The target is protein S100-A8.

Target sequence: MLTELEKALNSIIDVYHKYSLIKGNFHAVYRDDLKKLLETECPQYIRKKGADVWFKELDINTDGAVNFQEFLILVIKMGVAAHKKSHEESHKE

Starting nanobody, numbered sequentially along the chain: QVQLVESGGGSVQAGGSLRLSCAASGYTGGIRFMAWFRQAPGKGDERVAVIVRRTGGSNYADSVKGRFTISQDNAKNTVYLQMNSLKPEDTALYYCASFSYSGGYPRVNNWGQGTQVTVSS

Predicted starting complex, target first:
């Protein structure tokens, strides 16, 4: 039986592989695929940094692709921002 | 074991449309993704479209984006590829694959036999 956190992690894993499975290595998201991921999956406050800036930041081993571990850096930054927004919305209520 | 059977291929004039189906049977509970591939004469395999089974989220190769749509009917264990504005370059054997996770990575658990699409100018 999967916990709620495990279900959430599975969703993150599924999102990554939706973009890694479309071409090349099944475990790599290339620059143009990261752009599509950002445009489709990420809120404006993440997207406004720009795909080239994100790619350079995430491709830590400089192999021309974002692996799953590098993708989690994006997820962490989104999570921190989303958490802050949740507290702001709670104050409004 | 998963069995995959494609249908809906055929011949069509450029600018036409076709709808492909991929019916899955057998043990389907582990399938996380479905994908359409194509193999054109003298070329390697190209991944055309991917769909996440749980959510219906999809992604496409640049060569078909805006013209092809992947969709699913999970009650029928079937995935579709609606192909519009077909070009002679789309001529290929189209086949589907199912993916599951093994050891943390997506792996193909089966392939279909394929259905031929021929687009004449």
């Amino acid at each position: 039986m999967l916990t709620e956190l495990e279900k959430a992690l599975n969703s993150i894993i599924d999102v990554y592989h939706k973009y890694s499975l479309i071409k090349g290595n099944f475990h790599a998201v290339y620059r143009d695929d990261l752009k599509k991921l950002l445009e489709t999956e990420c809120p404006q406050y993440i997207r406004k940094k720009g795909a080239d800036v994100w790619f350079k930041e995430l491709d830590i081993n400089t192999d021309g692709a974002v692996n799953f571990q590098e993708f989690l850096i994006l997820v962490i930054k989104m999570g921190v921002a989303a958490h802050k927004k949740s507290h702001e919305e709670s104050h409004k209520e | 074991q998963v069995q995959l059977v494609e249908s809906g291929g055929g011949s069509v004039q450029a600018g036409g449309s076709l709808r492909l189906s991929c019916a899955a049977s057998g043990y389907t509970g582990g399938i996380r993704f479905m994908a359409w591939f194509r193999q054109a004469p003298g070329k390697g395999d190209e991944r055309v479209a991917v769909i996440v089974r749980r959510t219906g989220g999809s992604n496409y190769a640049d060569s078909v984006k805006g013209r092809f749509t992947i969709s699913q009917d999970n009650a029928k264990n079937t995935v579709y590829l609606q192909m519009n504005s077909l070009k002679p370059e789309d001529t290929a054997l189209y086949y589907c694959a199912s993916f599951s996770y093994s050891g943390g990575y997506p792996r193909v658990n089966n392939w279909g036999q394929g259905t031929q699409v021929t687009v004449s100018s």

The structures and binding outcomes described here are all computed predictions, with no affinity measurements behind them.

## Variant 1

F99T + Y105H gives a large predicted loss relative to the starting design, and no reliable binding pose emerges. In the starting binder's CDR3, Phe99 rests against target Leu21 and Phe26, while Tyr105 lies against target His27. Threonine is probably too small and polar to cover the hydrophobic pair, although this variant cannot separate the two substitutions.

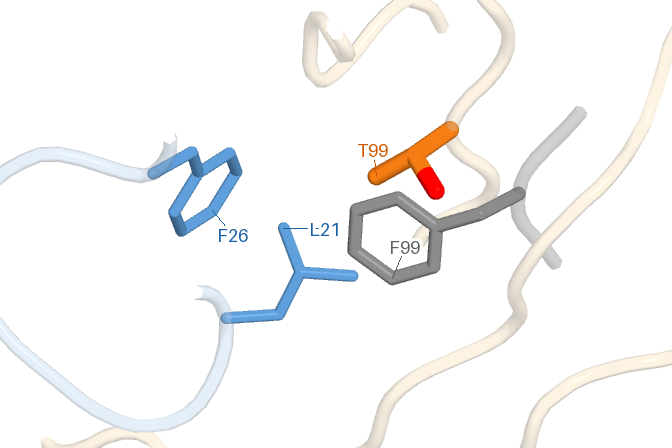
F99T beside target Leu21 and Phe26, with the old side chain in gray, the new one in orange and target residues in blue. In every panel, a dashed line is a polar contact in that particular model; some don't hold up in repeat predictions, and the text doesn't count them.

## Variant 2

G57D + Y105H leaves predicted stability essentially unchanged, so the starting design remains the current lead. In CDR2, Gly57 only grazes target Lys18. Asp57 forms a salt bridge with it but also approaches target Glu41, so attraction and repulsion may cancel. Binder His105 keeps the contact with target His27 and adds a hydrogen bond. Its apparent tolerance points to F99T as the likelier cause of the loss in variant 1.

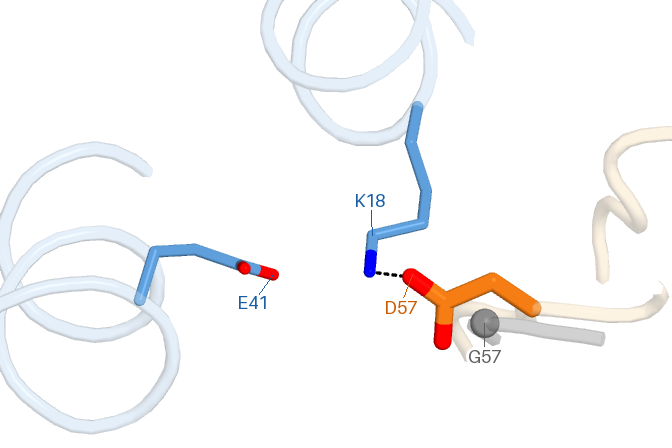
G57D with target Lys18 and Glu41.

## Variant 3

N59Y + P106R is predicted to destabilize the complex. Asn59 in CDR2 hydrogen-bonds to the backbone of target Lys18; Tyr59 bonds to target Asp33 instead and lies against Lys18, Tyr19 and Lys36. In CDR3, Pro106 nestles against target His17, Leu21 and His27, whereas Arg106 finds no steady partner. The pose shifts, and binder Arg47 loses its contacts with target Ile22, Lys23 and Gly24. The new interactions apparently fail to compensate.

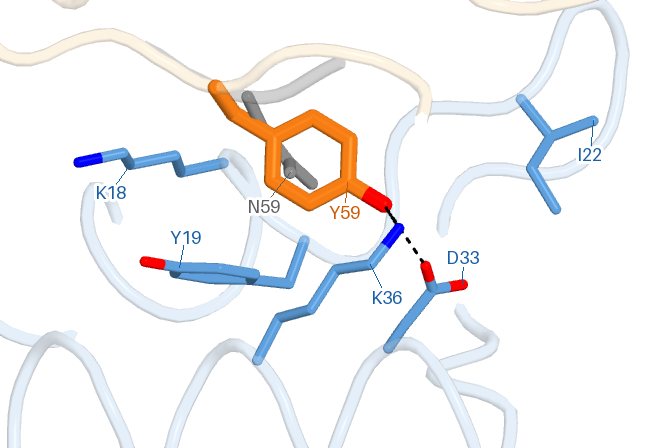
N59Y among target Lys18, Tyr19, Ile22, Asp33 and Lys36.

## Variant 4

A large predicted loss follows F33Y + G57Y. Phe33 in CDR1 sits against target Asp14, His17 and Leu21, where an added hydroxyl may be hard to accommodate. Replacing binder Gly57 with a bulky ring could also crowd target Lys18 or strain CDR2. The variant has no dependable pose, so both explanations remain tentative.

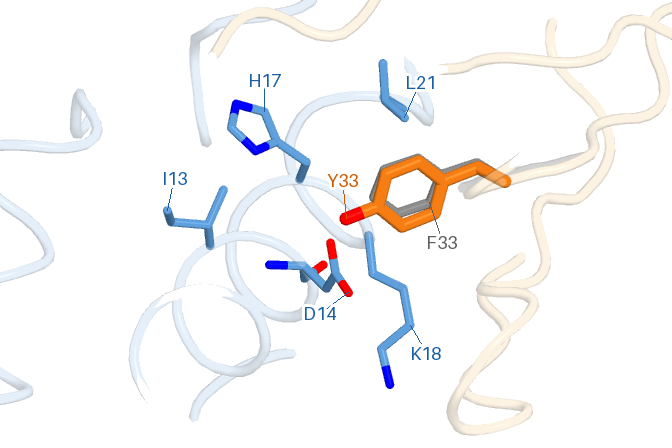
F33Y laid onto the earlier design's pose, near target Asp14, His17 and Leu21.

## Variant 5

F33E + Y101K is predicted to destabilize the complex greatly, leaving its geometry uncertain. Tyr101 in CDR3 lies against target Ile13 and His17 and hydrogen-bonds to Asp14 and His17, a combination that a flexible lysine is unlikely to reproduce. Glutamate at binder position 33 would also replace a hydrophobic ring with a negative charge near target Asp14.

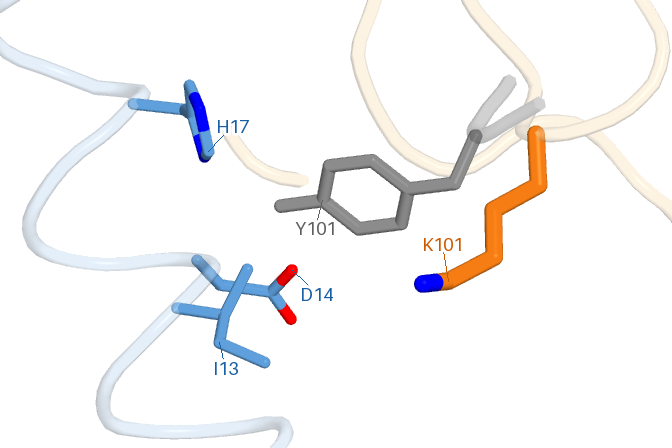
Y101K laid onto the earlier design's pose, with target Ile13, Asp14 and His17.

## Variant 6

R54L + Y101T produces a predicted loss. Arg54 in CDR2 forms a hydrogen bond with target Ser11 and a salt bridge with Asp14, while Leu54 merely brushes Asp14. Binder Thr101 retains none of the tyrosine's steady contacts with target Ile13, Asp14 and His17, presumably because it is too short. Both substitutions remove interactions with the same helix, and either could be responsible.

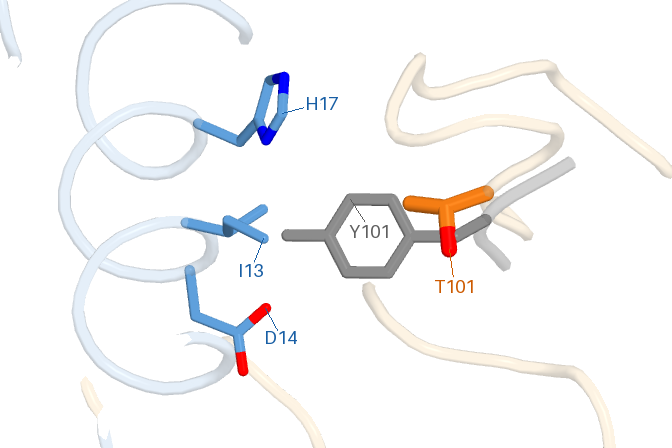
Y101T with target Ile13, Asp14 and His17.

## Variant 7

For R32N + G57Y, the predicted loss is large, and the binder cannot be placed with confidence. Arg32 in CDR1 forms a salt bridge with target Asp14, which a short, neutral asparagine cannot supply. However, G57Y also appears in variant 4, so a bulky side chain near target Lys18 may contribute to both results.

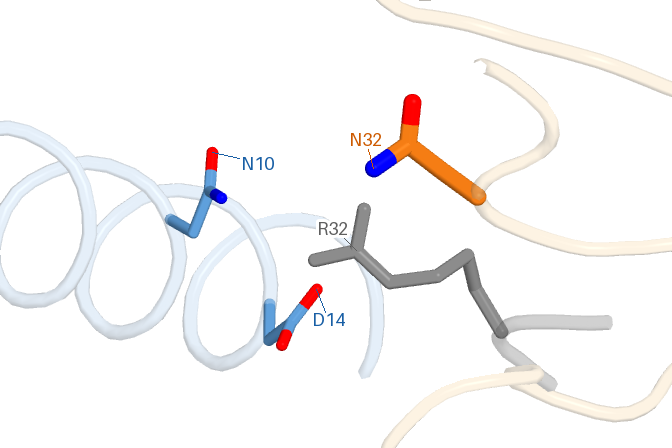
R32N with target Asn10 and Asp14.

## Variant 8

R54S + T55S yields a predicted gain, and both substitutions enter the current lead. Binder Ser54 gives up the arginine's bonds to target Ser11 and Asp14, while position 55 has no steady contact before or after. Binder Asn59 settles against target Lys18, but it does so in variant 6 too, so the contacts do not explain the gain. Arg54 is evidently dispensable, which makes Y101T the stronger suspect in variant 6.

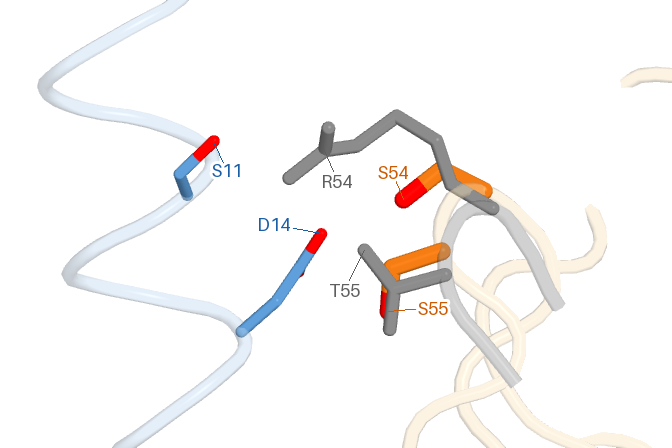
R54S + T55S with target Ser11 and Asp14.

## Variant 9

R32L + V108T is predicted to destabilize the complex severely relative to the current lead, and no credible pose remains. Leucine cannot maintain the salt bridge from binder Arg32 to target Asp14. In CDR3, Val108 touches target Phe26, and threonine would bring a hydroxyl to that nonpolar contact. Together with variant 7, this suggests that Arg32 matters, although neither variant isolates it.

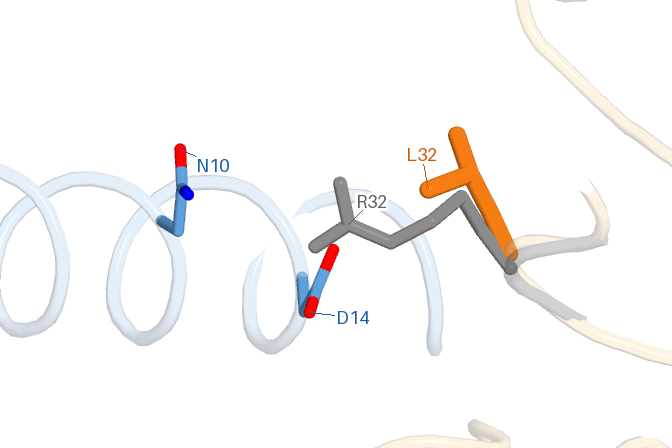
R32L laid onto the earlier design's pose, near target Asn10 and Asp14.

## Variant 10

Y101G + P106G brings a large predicted loss, with no well-defined complex. The binder loses the tyrosine that engages target Ile13, Asp14 and His17, along with the proline that meets His17, Leu21 and His27. Glycines also make a loop more flexible, probably raising the cost of ordering CDR3 against the target.

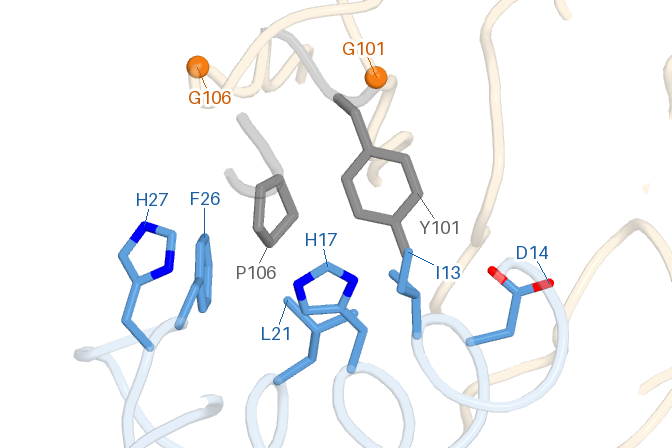
Y101G + P106G with target Ile13, Asp14, His17, Leu21, Phe26 and His27.

## Variant 11

Y105E + P106I is predicted to stabilize the complex, and this variant becomes the current lead. The partners stay the same: binder Glu105 lies against target His27, and Ile106 against target His17, Leu21 and His27. A branched hydrophobic side chain may fit beside Leu21 better than proline does, but the contacts alone neither explain the gain nor assign it to one substitution.

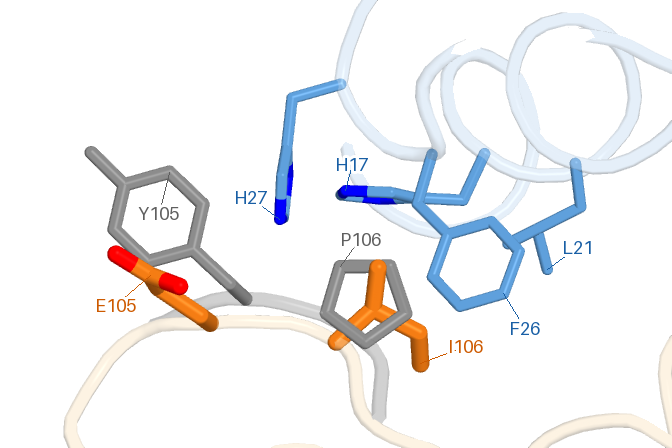
Y105E + P106I with target His17, Leu21, Phe26 and His27.

## Variant 12

With F33K + G57Y comes a large predicted loss and an unresolved binding mode. In the current lead, Phe33 contacts target Asp14, His17, Lys18 and Leu21. Lysine might pair with Asp14, but it would also put a positive charge beside Lys18 and the nonpolar Leu21. G57Y again clouds the interpretation, having now accompanied three different substitutions with the same result.

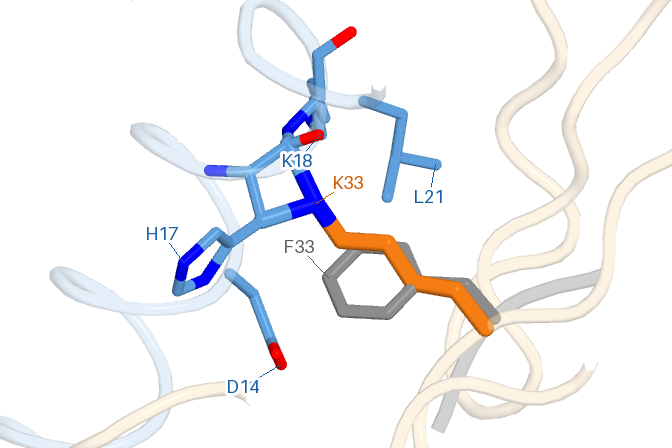
F33K with target Asp14, His17, Lys18 and Leu21.

## Variant 13

F33I + N109D gives a predicted gain, and both substitutions are carried forward. Binder Ile33 keeps the contacts with target His17 and Leu21 while releasing Asp14 and Lys18. Binder Arg32 now lies against target Asn10, and Tyr101 gains a hydrogen bond to the backbone of target Ile13. The smaller hydrophobic residue may let these side chains settle more closely. Position 109 in CDR3 has no steady target contact in either form, though an indirect contribution is possible.

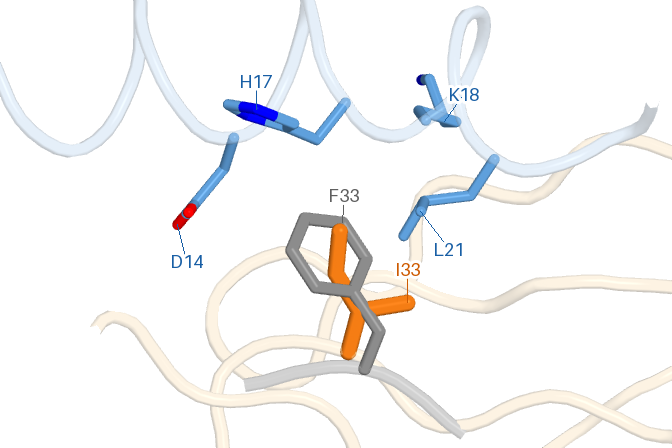
F33I with target Asp14, His17, Lys18 and Leu21.

## Variant 14

S58I + I106R is predicted to destabilize the complex strongly. Position 58 in CDR2 only skims target Lys18 with either side chain. Binder Arg106, however, loses the isoleucine's contacts with target His17 and Leu21. The pose shifts, and framework Arg47 trades target Ile22, Lys23 and Gly24 for Tyr19 and Asp33. The resemblance to variant 3 suggests that a long, charged residue fits poorly at position 106.

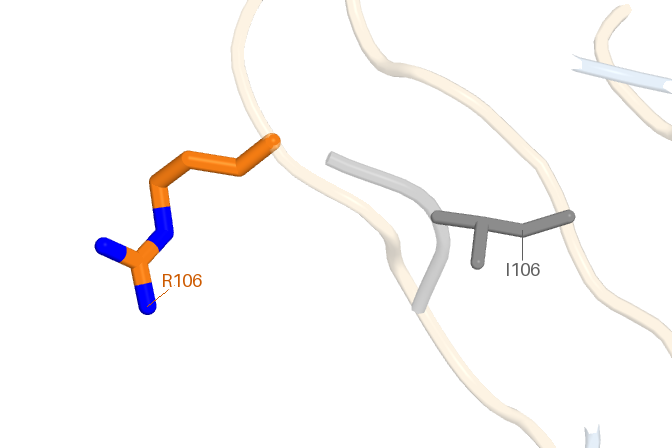
I106R with the old binder laid onto the new pose and no target residue near enough to draw.

## Variant 15

N59Y + F99S results in a large predicted loss, without a trustworthy pose. The substitutions remove the amide of binder Asn59, which bonds to the backbone of target Lys18, and the ring of Phe99, which covers target Leu21 and Phe26. Both may matter, since variant 3 also carries Tyr59 and variant 1 also has a small polar residue at position 99.

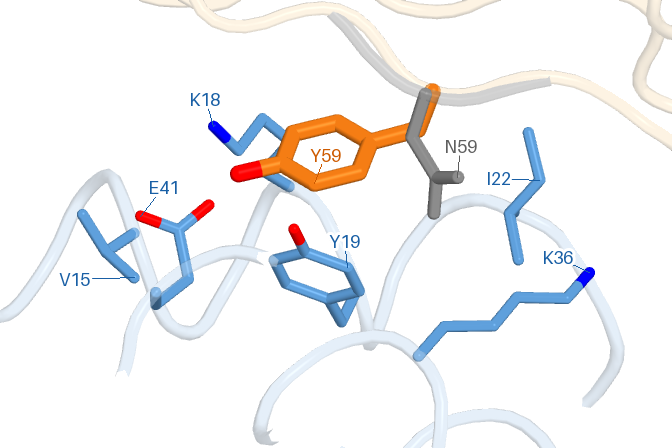
N59Y laid onto the earlier design's pose, near target Lys18, Tyr19, Ile22 and Lys36.

## Variant 16

The predicted loss for V50S + F99L is large, and the binder's placement becomes uncertain. Val50 in CDR2 rests against target Lys18, and serine offers less nonpolar surface there. Leucine keeps binder position 99 hydrophobic but lacks a flat ring to set against target Leu21 and Phe26. Shape may therefore matter at this position, although V50S could equally account for the result.

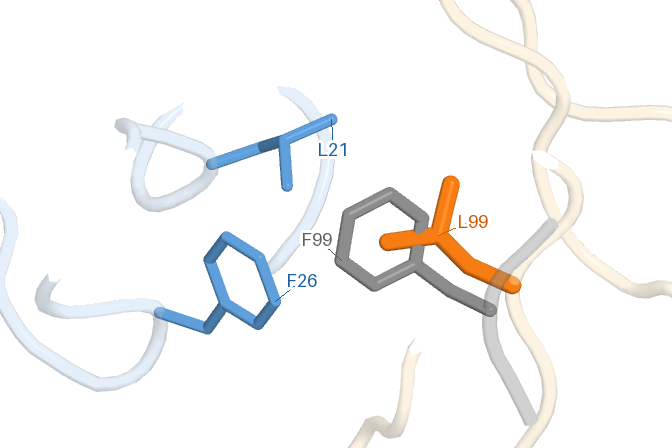
F99L with target Leu21 and Phe26.

## Variant 17

S58T + I106A leads to a predicted loss. Binder Thr58, like serine, hardly reaches target Lys18. Ala106 still touches target His17 and Leu21, and its backbone forms hydrogen bonds to His17 and His27. Binder Ser54 and Tyr101 gain bonds to target Asp14, but Tyr101 loses its bond to His17. The added hydrogen bonds seemingly do not repay that loss and the reduced hydrophobic bulk at position 106.

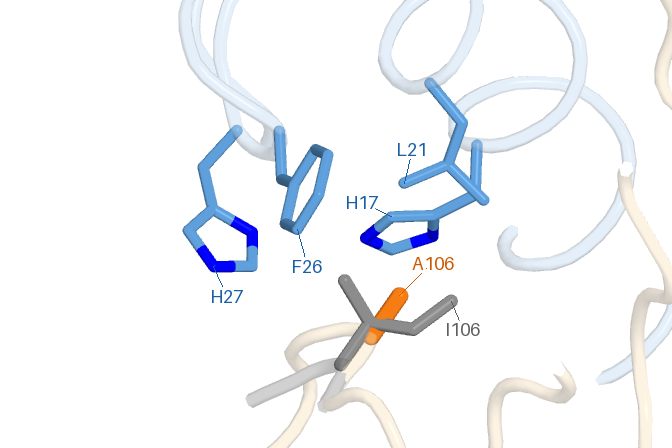
I106A with target His17, Leu21, Phe26 and His27.

## What S100-A8 wants from a binder

The best design is variant 13, which carries F33I + R54S + T55S + Y105E + P106I + N109D. It has a confidently modelled interface and shows a large predicted gain over the start.

Final sequence: QVQLVESGGGSVQAGGSLRLSCAASGYTGGIRIMAWFRQAPGKGDERVAVIVRSSGGSNYADSVKGRFTISQDNAKNTVYLQMNSLKPEDTALYYCASFSYSGGEIRVDNWGQGTQVTVSS

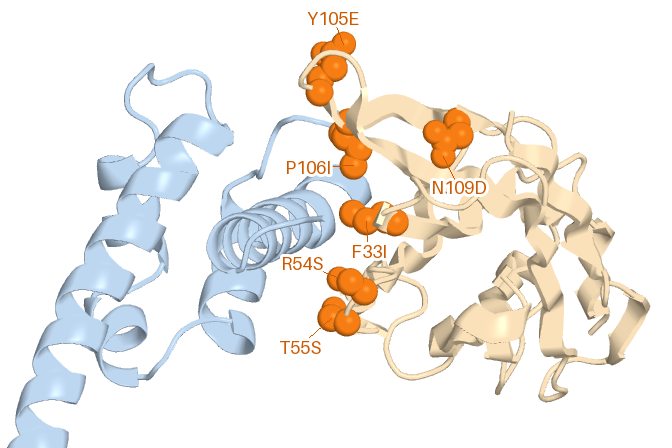
The whole final complex, with the target in pale blue, the binder in pale orange and side chains that differ from the start as orange spheres.

The predictions favor hydrophobic cover for target His17, Leu21 and Phe26, supplied by isoleucines at binder positions 33 and 106 and phenylalanine at 99. Beside this patch, they favor keeping binder Arg32 for its salt bridge to target Asp14, and Tyr101 for its ring contacts and hydrogen bonds along target Ile13, Asp14 and His17. Binder Val50 and Val52 add nonpolar contact with target Lys18, while binder Asn59 and Arg47, the latter never varied, hydrogen-bond to the target backbone. Binder positions 54 and 55 accept serine, and 105 accepts histidine or glutamate.

The predictions disfavor arginine or very small residues at binder position 106, charged residues or tyrosine at 33, tyrosine at 57 or 59, and replacement of Arg32, Phe99 or Tyr101. Because every variant pairs two substitutions, these preferences for individual positions remain inferences.